Researcher: The target is a PRD domain-containing protein from Erysipelotrichales.

Target sequence: FITLHIHSAISVNKVGQSMEVMRVIREFFKKLQADLNIRIDANSLSYIRLMNHIKFLLLRLNNNEELQMDITEFTKEKFPFAYEQARVLCEQLSHVLRKDLPDSELGYLALHMERILSSTSIS

Starting minibinder: QKKLSKAQLEALMSAAWMLEQEGIDSDEEIEKAFQELVKEIGADKKLVKQLKKIVKLIKKIKKGKNKKKYNKQILEVMKEIADDEEQ

A model of the two together, with the target as the first chain:
């Protein structure tokens, strides 16, 4: 019973954290676009799917749940650049959330990063 | 710098997604999602076969079978998909 009320207060805090997370992600991609001289369309399906994945990542963190499969070493080996960008994003997210992200989250973010980078046009 | 085809990358993304998605749990729901995926990405015969292997493993995991063993096998198929020639 008290646990339900605590979860409601946490839900209000999750709204504030979600806004900070969105700011971090926007700034991350703004810098990435500038560094690589590329355009990443925030209205693209790949970007929207990343944002939806981040939503469920936040839910997993709040519930102390982890992804079933850890693909992180696979993505590090196969997509080293996307992996490194995902690693940087994970560090920035950890800072804002004041929580360590399980290693398994890095692998899935690296897949999303590769999808976004593969769909961009180089100007 | 080596790039996967769009179909290979979407297959990897979808395999990971189907495993984690709670609204896709019954064999029928998993099979429907698989058929929609195959049509959407235009998978060739080899990729369809690889995805069928992953779908069978996902069904076992969703039934509560040896999750650790089958996750490892899914990852092995994902590595095969990532190492194949482009379509």
């Amino acid at each position: 019973f008290i646990t339900l009320h605590i979860h409601s207060a946490i839900s209000v805090n999750k709204v504030g954290q979600s806004m900070e997370v969105m700011r971090v992600i926007r700034e991350f991609f703004k810098k990435l676009q500038a560094d690589l001289n590329i355009r990443i369309d925030a209205n693209s399906l790949s970007y929207i799917r990343l944002m939806n994945h981040i939503k469920f990542l936040l839910l997993r963190l709040n519930n102390n749940e982890e992804l079933q499969m850890d693909i992180t070493e696979f993505t590090k080996e196969k997509f080293p650049f996307a992996y490194e960008q995902a690693r940087v994003l994970c560090e920035q997210l950890s800072h804002v959330l004041r929580k360590d992200l399980p290693d398994s989250e890095l692998g899935y973010l690296a897949l999303h990063m590769e999808r976004i980078l593969s769909s961009t046009s180089i100007s | 710098q080596k790039k996967l085809s769009k179909a290979q990358l979407e297959a990897l993304m979808s395999a990971a997604w189907m495993l984690e998605q709670e609204g896709i749990d019954s064999d029928e729901e998993i099979e429907k999602a698989f058929q929609e995926l195959v049509k959407e990405i235009g998978a060739d015969k080899k990729l369809v076969k690889q995805l069928k292997k992953i779908v069978k493993l996902i069904k076992k995991i969703k039934k509560g079978k040896n999750k650790k063993k089958y996750n490892k096998q899914i990852l092995e198929v994902m590595k095969e998909i990532a190492d194949d020639e482009e379509q």

Modeller: Every structure and binding effect here is computed, not measured.

Researcher: Would swapping the binder's Ile24 to Lys and Asn71 to Gln be a step backward?

Modeller: No, a predicted step forward, so this mutant becomes the reference. Gln71, on helix 4, keeps Asn's hydrogen bond to the target's Gln68 backbone and its contact with Met69. Lys24, in a loop, only grazes the target's Glu65. The binder's Glu20 shifts from Gln68 and Tyr108 to a hydrogen bond with His53 and a salt bridge with Arg60. That pairing may explain the gain, though neither swap can be credited alone.

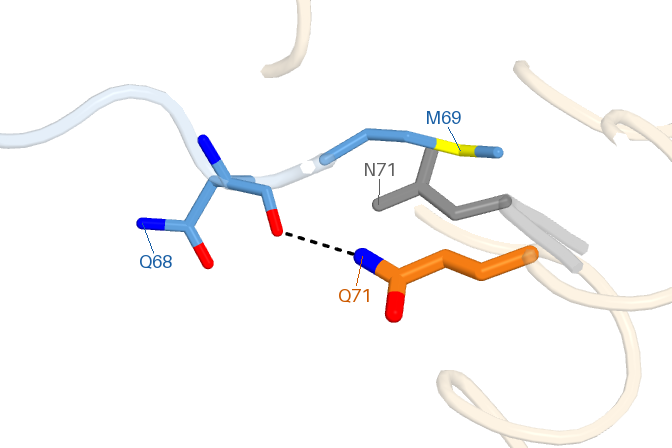
Asn71 to Gln beside the target's Gln68 and Met69, with the old side chain gray, the new one orange and target residues blue. Here and below, any dashes link polar atoms that lie close in one sampled model; the description keeps to bonds found in a majority of the models.

Researcher: What do Met13 to Leu and Glu20 to Ala, both on helix 1, do to binding?

Modeller: They weaken it in the predictions. Leu13 still lies against the target's Leu111, His112 and Arg115, as Met did. Ala20, however, has no carboxylate to offer the target's His53 and Arg60, which makes it the likelier culprit.

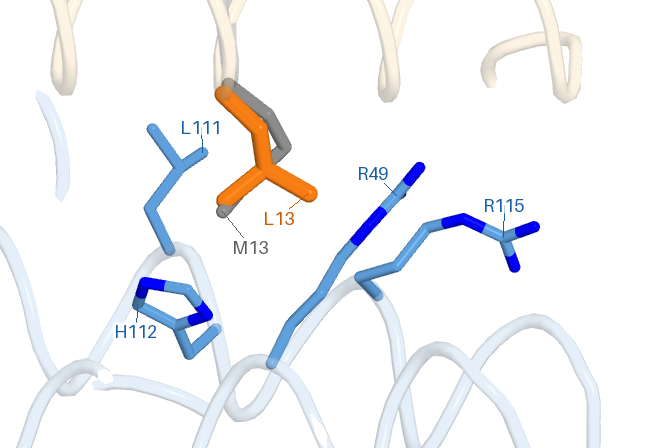
Met13 to Leu, with the target's Arg49, Leu111, His112 and Arg115.

Researcher: What consequence do Leu12 to Glu, Glu22 to Ser and Ile74 to Tyr have?

Modeller: Predicted binding becomes much weaker, and no reliable binding arrangement emerges. In the reference, Leu12 on helix 1 rests on the target's Phe74 and Phe79, loop residue Glu22 on Gln68, and Ile74 on Met69. A charge against aromatic rings is plausibly costly, but the other swaps could contribute.

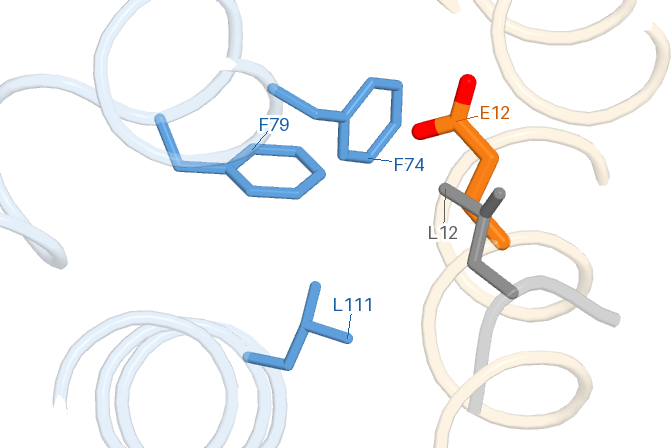
Leu12 to Glu, with the target's Phe74, Phe79 and Leu111.

Researcher: Good or bad for binding: Glu10 to Ile with Glu40 to Leu?

Modeller: Very bad, as modelled. Glu10 on helix 1 forms salt bridges with the target's Arg49 and Arg115, whereas Ile merely brushes Arg115. Glu40 on helix 2 only skims Arg49, and Leu loses even that. Removing acids from beside these arginines probably explains the drop.

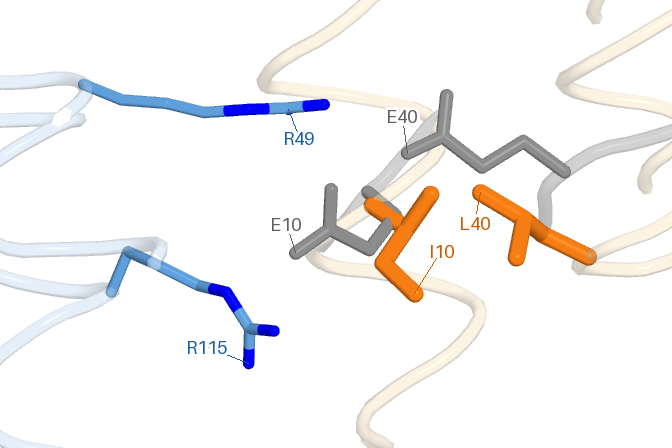
Glu10 to Ile and Glu40 to Leu, with the target's Arg49 and Arg115.

Researcher: Tag the mutant with Leu9 to Met and Met78 to Phe: better, worse or tie?

Modeller: Better, by prediction, and it becomes the reference. Met9 on helix 1 keeps Leu's contacts with the target's Glu114 and Arg115 and also reaches Leu111. Phe78 on helix 4 stays against the target's Phe74 but gives up Ile71. Either the longer, flexible chain or the meeting of aromatic rings could be helping.

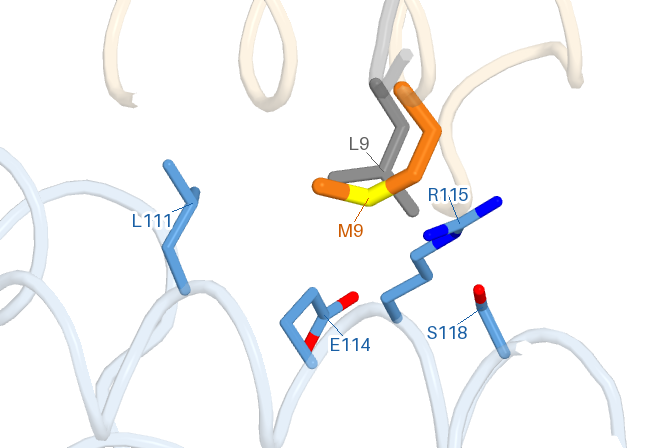
Leu9 to Met, with the target's Leu111, Glu114, Arg115 and Ser118.

Researcher: Verdict on Glu10 to Arg, Leu19 to Arg and Glu22 to Asp?

Modeller: Predicted to be strongly detrimental, with no dependable placement of the binder. Arg10 would put a positive charge where Glu pairs with the target's Arg49 and Arg115. Arg19, on helix 1, would put another where Leu covers the target's hydrophobic Met69. Both seem likelier causes than shortening Glu22, which hardly meets the target in this reference.

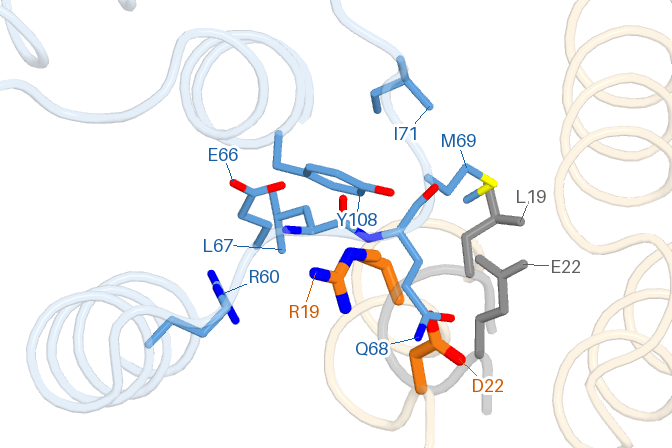
Leu19 to Arg and Glu22 to Asp, with nearby target residues including Leu67, Gln68, Met69 and Tyr108.

Researcher: Would Met9 to Tyr with Met13 to Trp be a step backward?

Modeller: Yes, modelled binding worsens sharply. Tyr9 hydrogen-bonds to the target's Glu114 and reaches Phe79 and Ser118, but leaves Leu111 and Arg115. Trp13 keeps Arg115 and picks up Arg49 while losing Leu111 and His112. The rings may be too bulky to settle onto Leu111 as the methionines do.

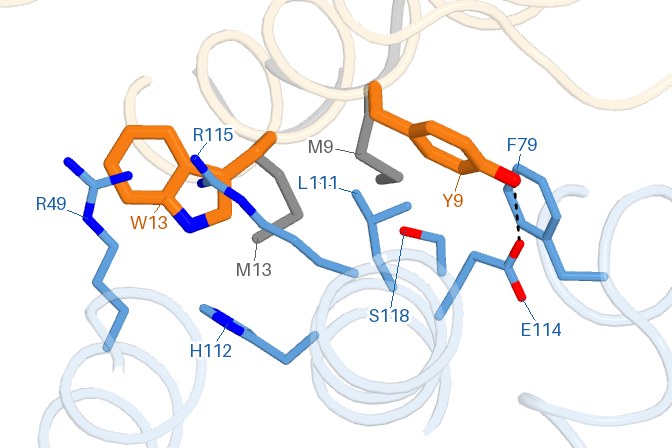
Met9 to Tyr and Met13 to Trp, with target residues including Leu111, His112, Glu114 and Arg115.

Researcher: What do Lys3 to Asp and Met9 to Arg do to binding?

Modeller: They are predicted to weaken it greatly. Arg9 gains a salt bridge with the target's Glu114 and touches Ser118, but abandons Leu111 and Arg115. Position 3, in a loop, loses only a faint contact with Ser118. The new charge pair apparently cannot replace Met's nonpolar packing.

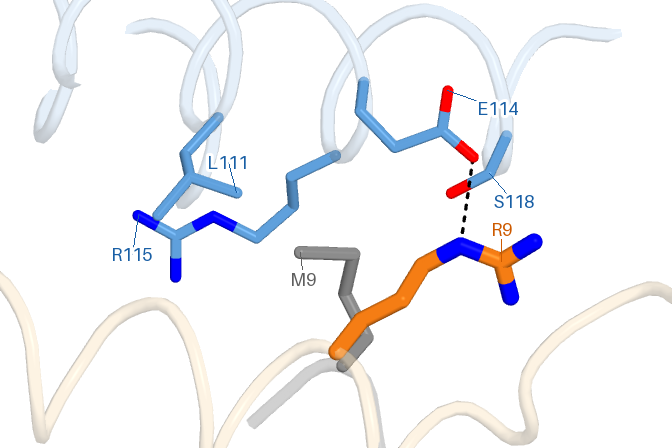
Met9 to Arg, with the target's Leu111, Glu114, Arg115 and Ser118.

Researcher: What consequence do Met13 to Gln and Lys67 to Glu have?

Modeller: Binding is expected to become weaker. Gln13 is close to Met in size but polar, and it keeps the target's Leu111 and Arg115 while losing His112. On helix 4, Glu67 drops the hydrogen bond that Lys makes to the target's Gln68. Either loss could matter.

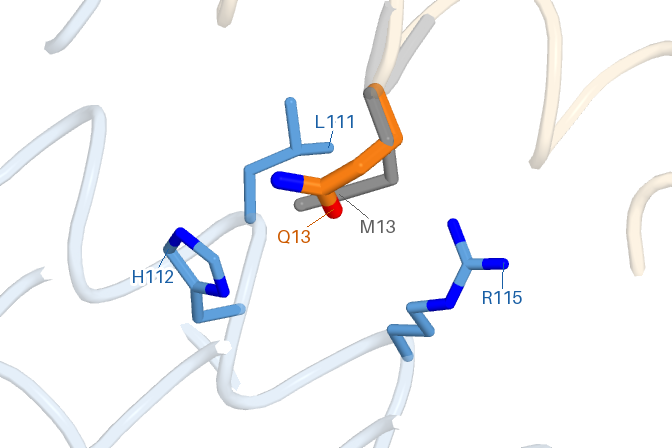
Met13 to Gln, with the target's Leu111, His112 and Arg115.

Researcher: Good or bad: Trp17 to Asp, Gly23 to Asn and Glu36 to Asp?

Modeller: Good, in the predictions, and this mutant is the new reference. None of the old residues holds a steady target contact, and of the new ones only Asp17, on helix 1, even grazes the target, at His112. The binder's Ala16 gains a backbone hydrogen bond to Tyr108, while its Leu12 loses Phe79. Helix 1 may sit a little differently, but the contacts don't clearly explain the gain.

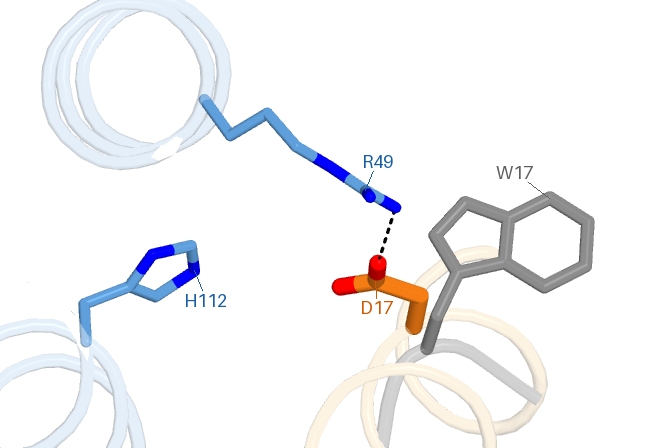
Trp17 to Asp, with the target's Arg49 and His112.

Researcher: Better, worse or tie for Glu20 to Ala with Glu22 to Ile?

Modeller: Worse, as computed. Ile22 leans on the target's Gln68 just as Glu does. Ala20 keeps Tyr108 but loses His53, Arg60 and Leu67, and the binder's Ala16 loses its hydrogen bond. Suspicion again falls on removing Glu20.

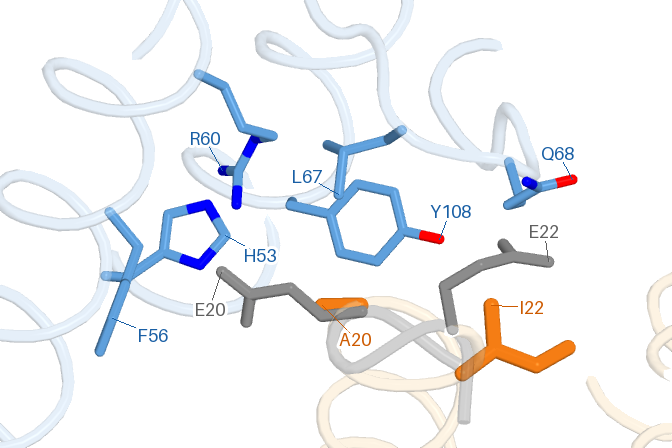
Glu20 to Ala and Glu22 to Ile, with target residues including His53, Arg60, Gln68 and Tyr108.

Researcher: Verdict on Met13 to Leu, Leu19 to Ile and Glu31 to Gln?

Modeller: Detrimental, by prediction. Leu13 retains Met's partners and adds the target's Arg49, Ile19 stays on Met69, and position 31 on helix 2 has no steady contact either way. The binder's Glu20 does slip off Tyr108, but the contacts give no clear cause. Branched side chains may simply fit differently against the same neighbours.

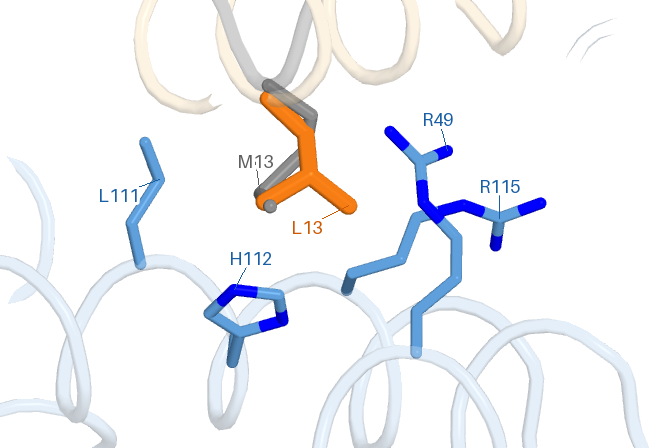
Met13 to Leu, with the target's Arg49, Leu111, His112 and Arg115.

Researcher: Would Leu4 to Pro with Glu20 to Ala be a step backward?

Modeller: Yes, predicted binding worsens. Pro4, in the opening loop, keeps Leu's contact with the target's Phe79. Ala20 again forfeits His53, Arg60 and Leu67, and the binder's Ala16 loses its hydrogen bond to Tyr108. Ala20 never appears alone, but its recurring losses suggest that the acid matters.

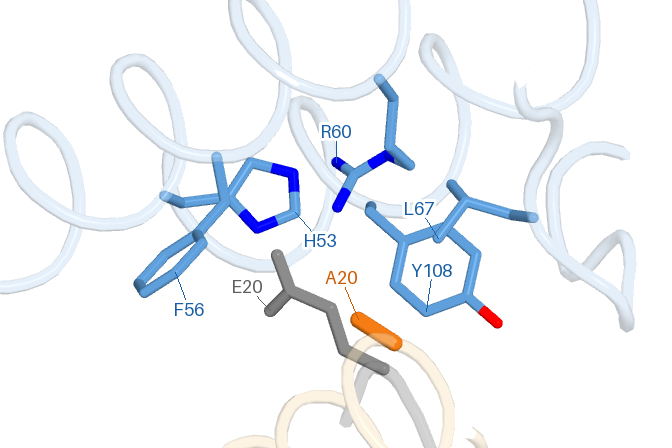
Glu20 to Ala, with the target's His53, Phe56, Arg60, Leu67 and Tyr108.

Researcher: What do Leu4 to Pro and Gln21 to Leu do to binding?

Modeller: They weaken it greatly in the model. Pro4 keeps the target's Phe79 and adds Glu114, while Leu21 on helix 1 loses Gln's slight touch on Phe56. Despite gains elsewhere, the binder's Ala16 comes away from Tyr108 and its Glu20 loses the hydrogen bond to His53. Helix 1 may be displaced, though by which swap is unclear.

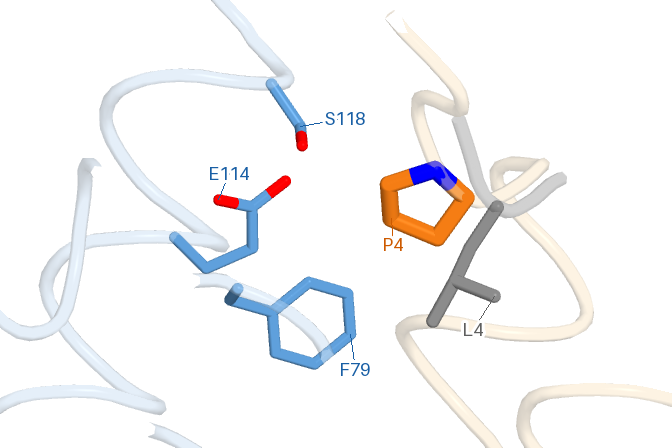
Leu4 to Pro, with the target's Phe79, Glu114 and Ser118.

Researcher: What consequence do Leu12 to Ala and Phe78 to Arg have?

Modeller: Predicted binding becomes far weaker, and the binder finds no convincing position. In the reference, both residues press on the target's Phe74, and Phe78 also meets Ile71. Shrinking one and charging the other presumably strips this hydrophobic patch of its cover.

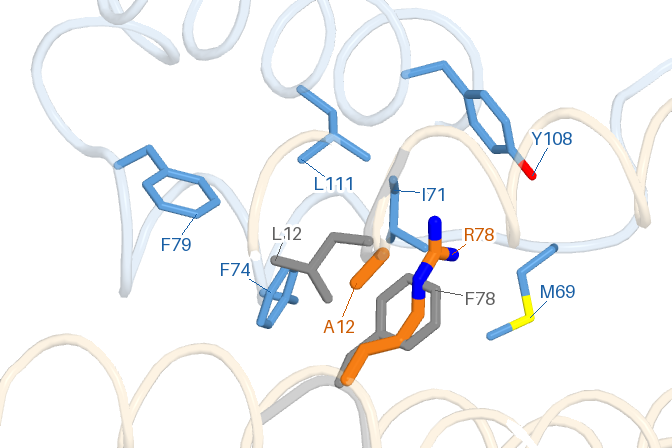
Phe78 to Arg and Leu12 to Ala, laid onto the earlier design's pose, with target residues including Ile71, Phe74 and Phe79.

Researcher: Good or bad: Leu19 to Ile, Glu22 to Pro and Lys67 to His?

Modeller: Bad, according to the predictions. Ile19 stays on the target's Met69 and Pro22 on Gln68, while His67 loses only a glancing contact with Gln68. That explains little. Ile suits a helix less well than Leu, and Pro restricts a loop, so the cost may lie in the binder's own shape.

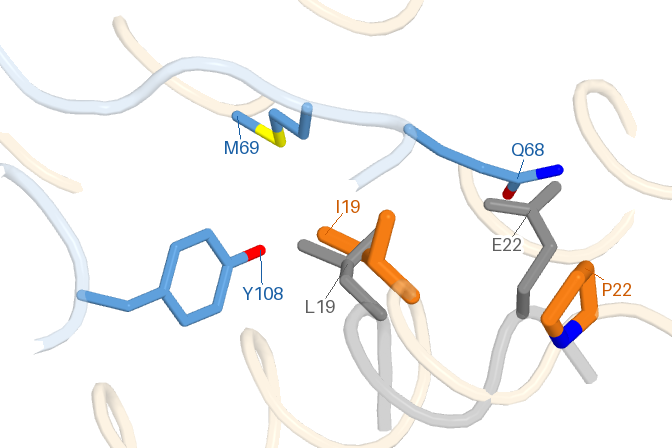
Leu19 to Ile and Glu22 to Pro, with the target's Gln68, Met69 and Tyr108.

Researcher: Better, worse or tie for Glu10 to Tyr with Lys67 to Phe?

Modeller: Much worse, as modelled. Phe67 settles against the target's Gln68 and Met69, but Tyr10 loses Glu's salt bridge with Arg115 and finds no steady replacement. The binder's Met9 also leaves Leu111, and its contacts with Tyr108 thin out. As with Ile and Arg at position 10, the missing acid is the likely problem.

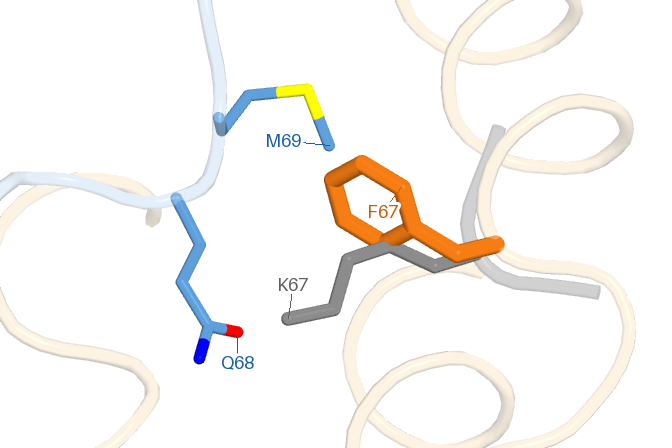
Lys67 to Phe, with the old binder laid onto the new pose beside the target's Gln68 and Met69.

Researcher: Which design comes out best overall?

Modeller: The current reference, predicted to bind far better than the start, with a confidently modelled interface. It carries Leu9 to Met, Trp17 to Asp, Gly23 to Asn, Ile24 to Lys, Glu36 to Asp, Asn71 to Gln and Met78 to Phe.

Its sequence: QKKLSKAQMEALMSAADMLEQENKDSDEEIEKAFQDLVKEIGADKKLVKQLKKIVKLIKKIKKGKNKKKYQKQILEVFKEIADDEEQ

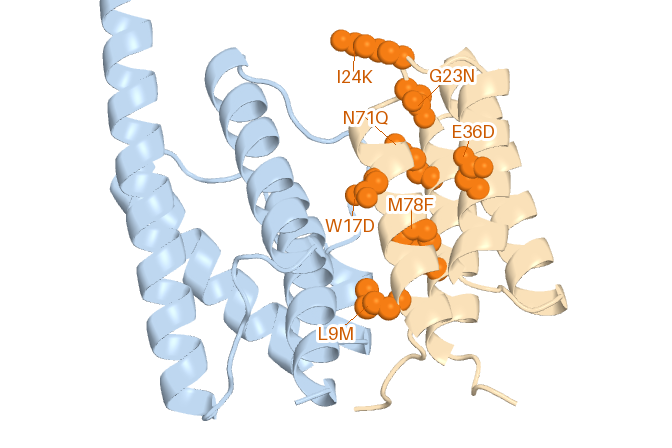
The whole final complex, with the target pale blue, the binder pale orange and side chains that differ from the start as orange spheres.

Researcher: What does this target want from a binder?

Modeller: The predictions favor hydrophobic packing supported by well-placed acids, although swaps always come in groups, so each preference is an inference. On binder helix 1, they favor flexible methionines at 9 and 13 over the target's Leu111 and Arg115, Leu12 against Phe74, and Leu19 against Met69. Small Ala16 sits close enough for a backbone hydrogen bond to Tyr108. Glu10 pairs with the target's Arg115, and Glu20 with His53 and Arg60.

On binder helix 4, Gln71 hydrogen-bonds to the target's Gln68 backbone, nonpolar Ile74, Leu75 and Phe78 cover the patch formed by Met69, Ile71 and Phe74, and Asp83 pairs with Lys78.

The predictions argue against removing the acids at binder positions 10 and 20, placing charges at 9, 12, 19 or 78, and putting bulky rings at 9 and 13. Even mild swaps such as Leu at 13 or Ile at 19, and Pro at 4 or 22, appear only in mutants predicted to bind less well.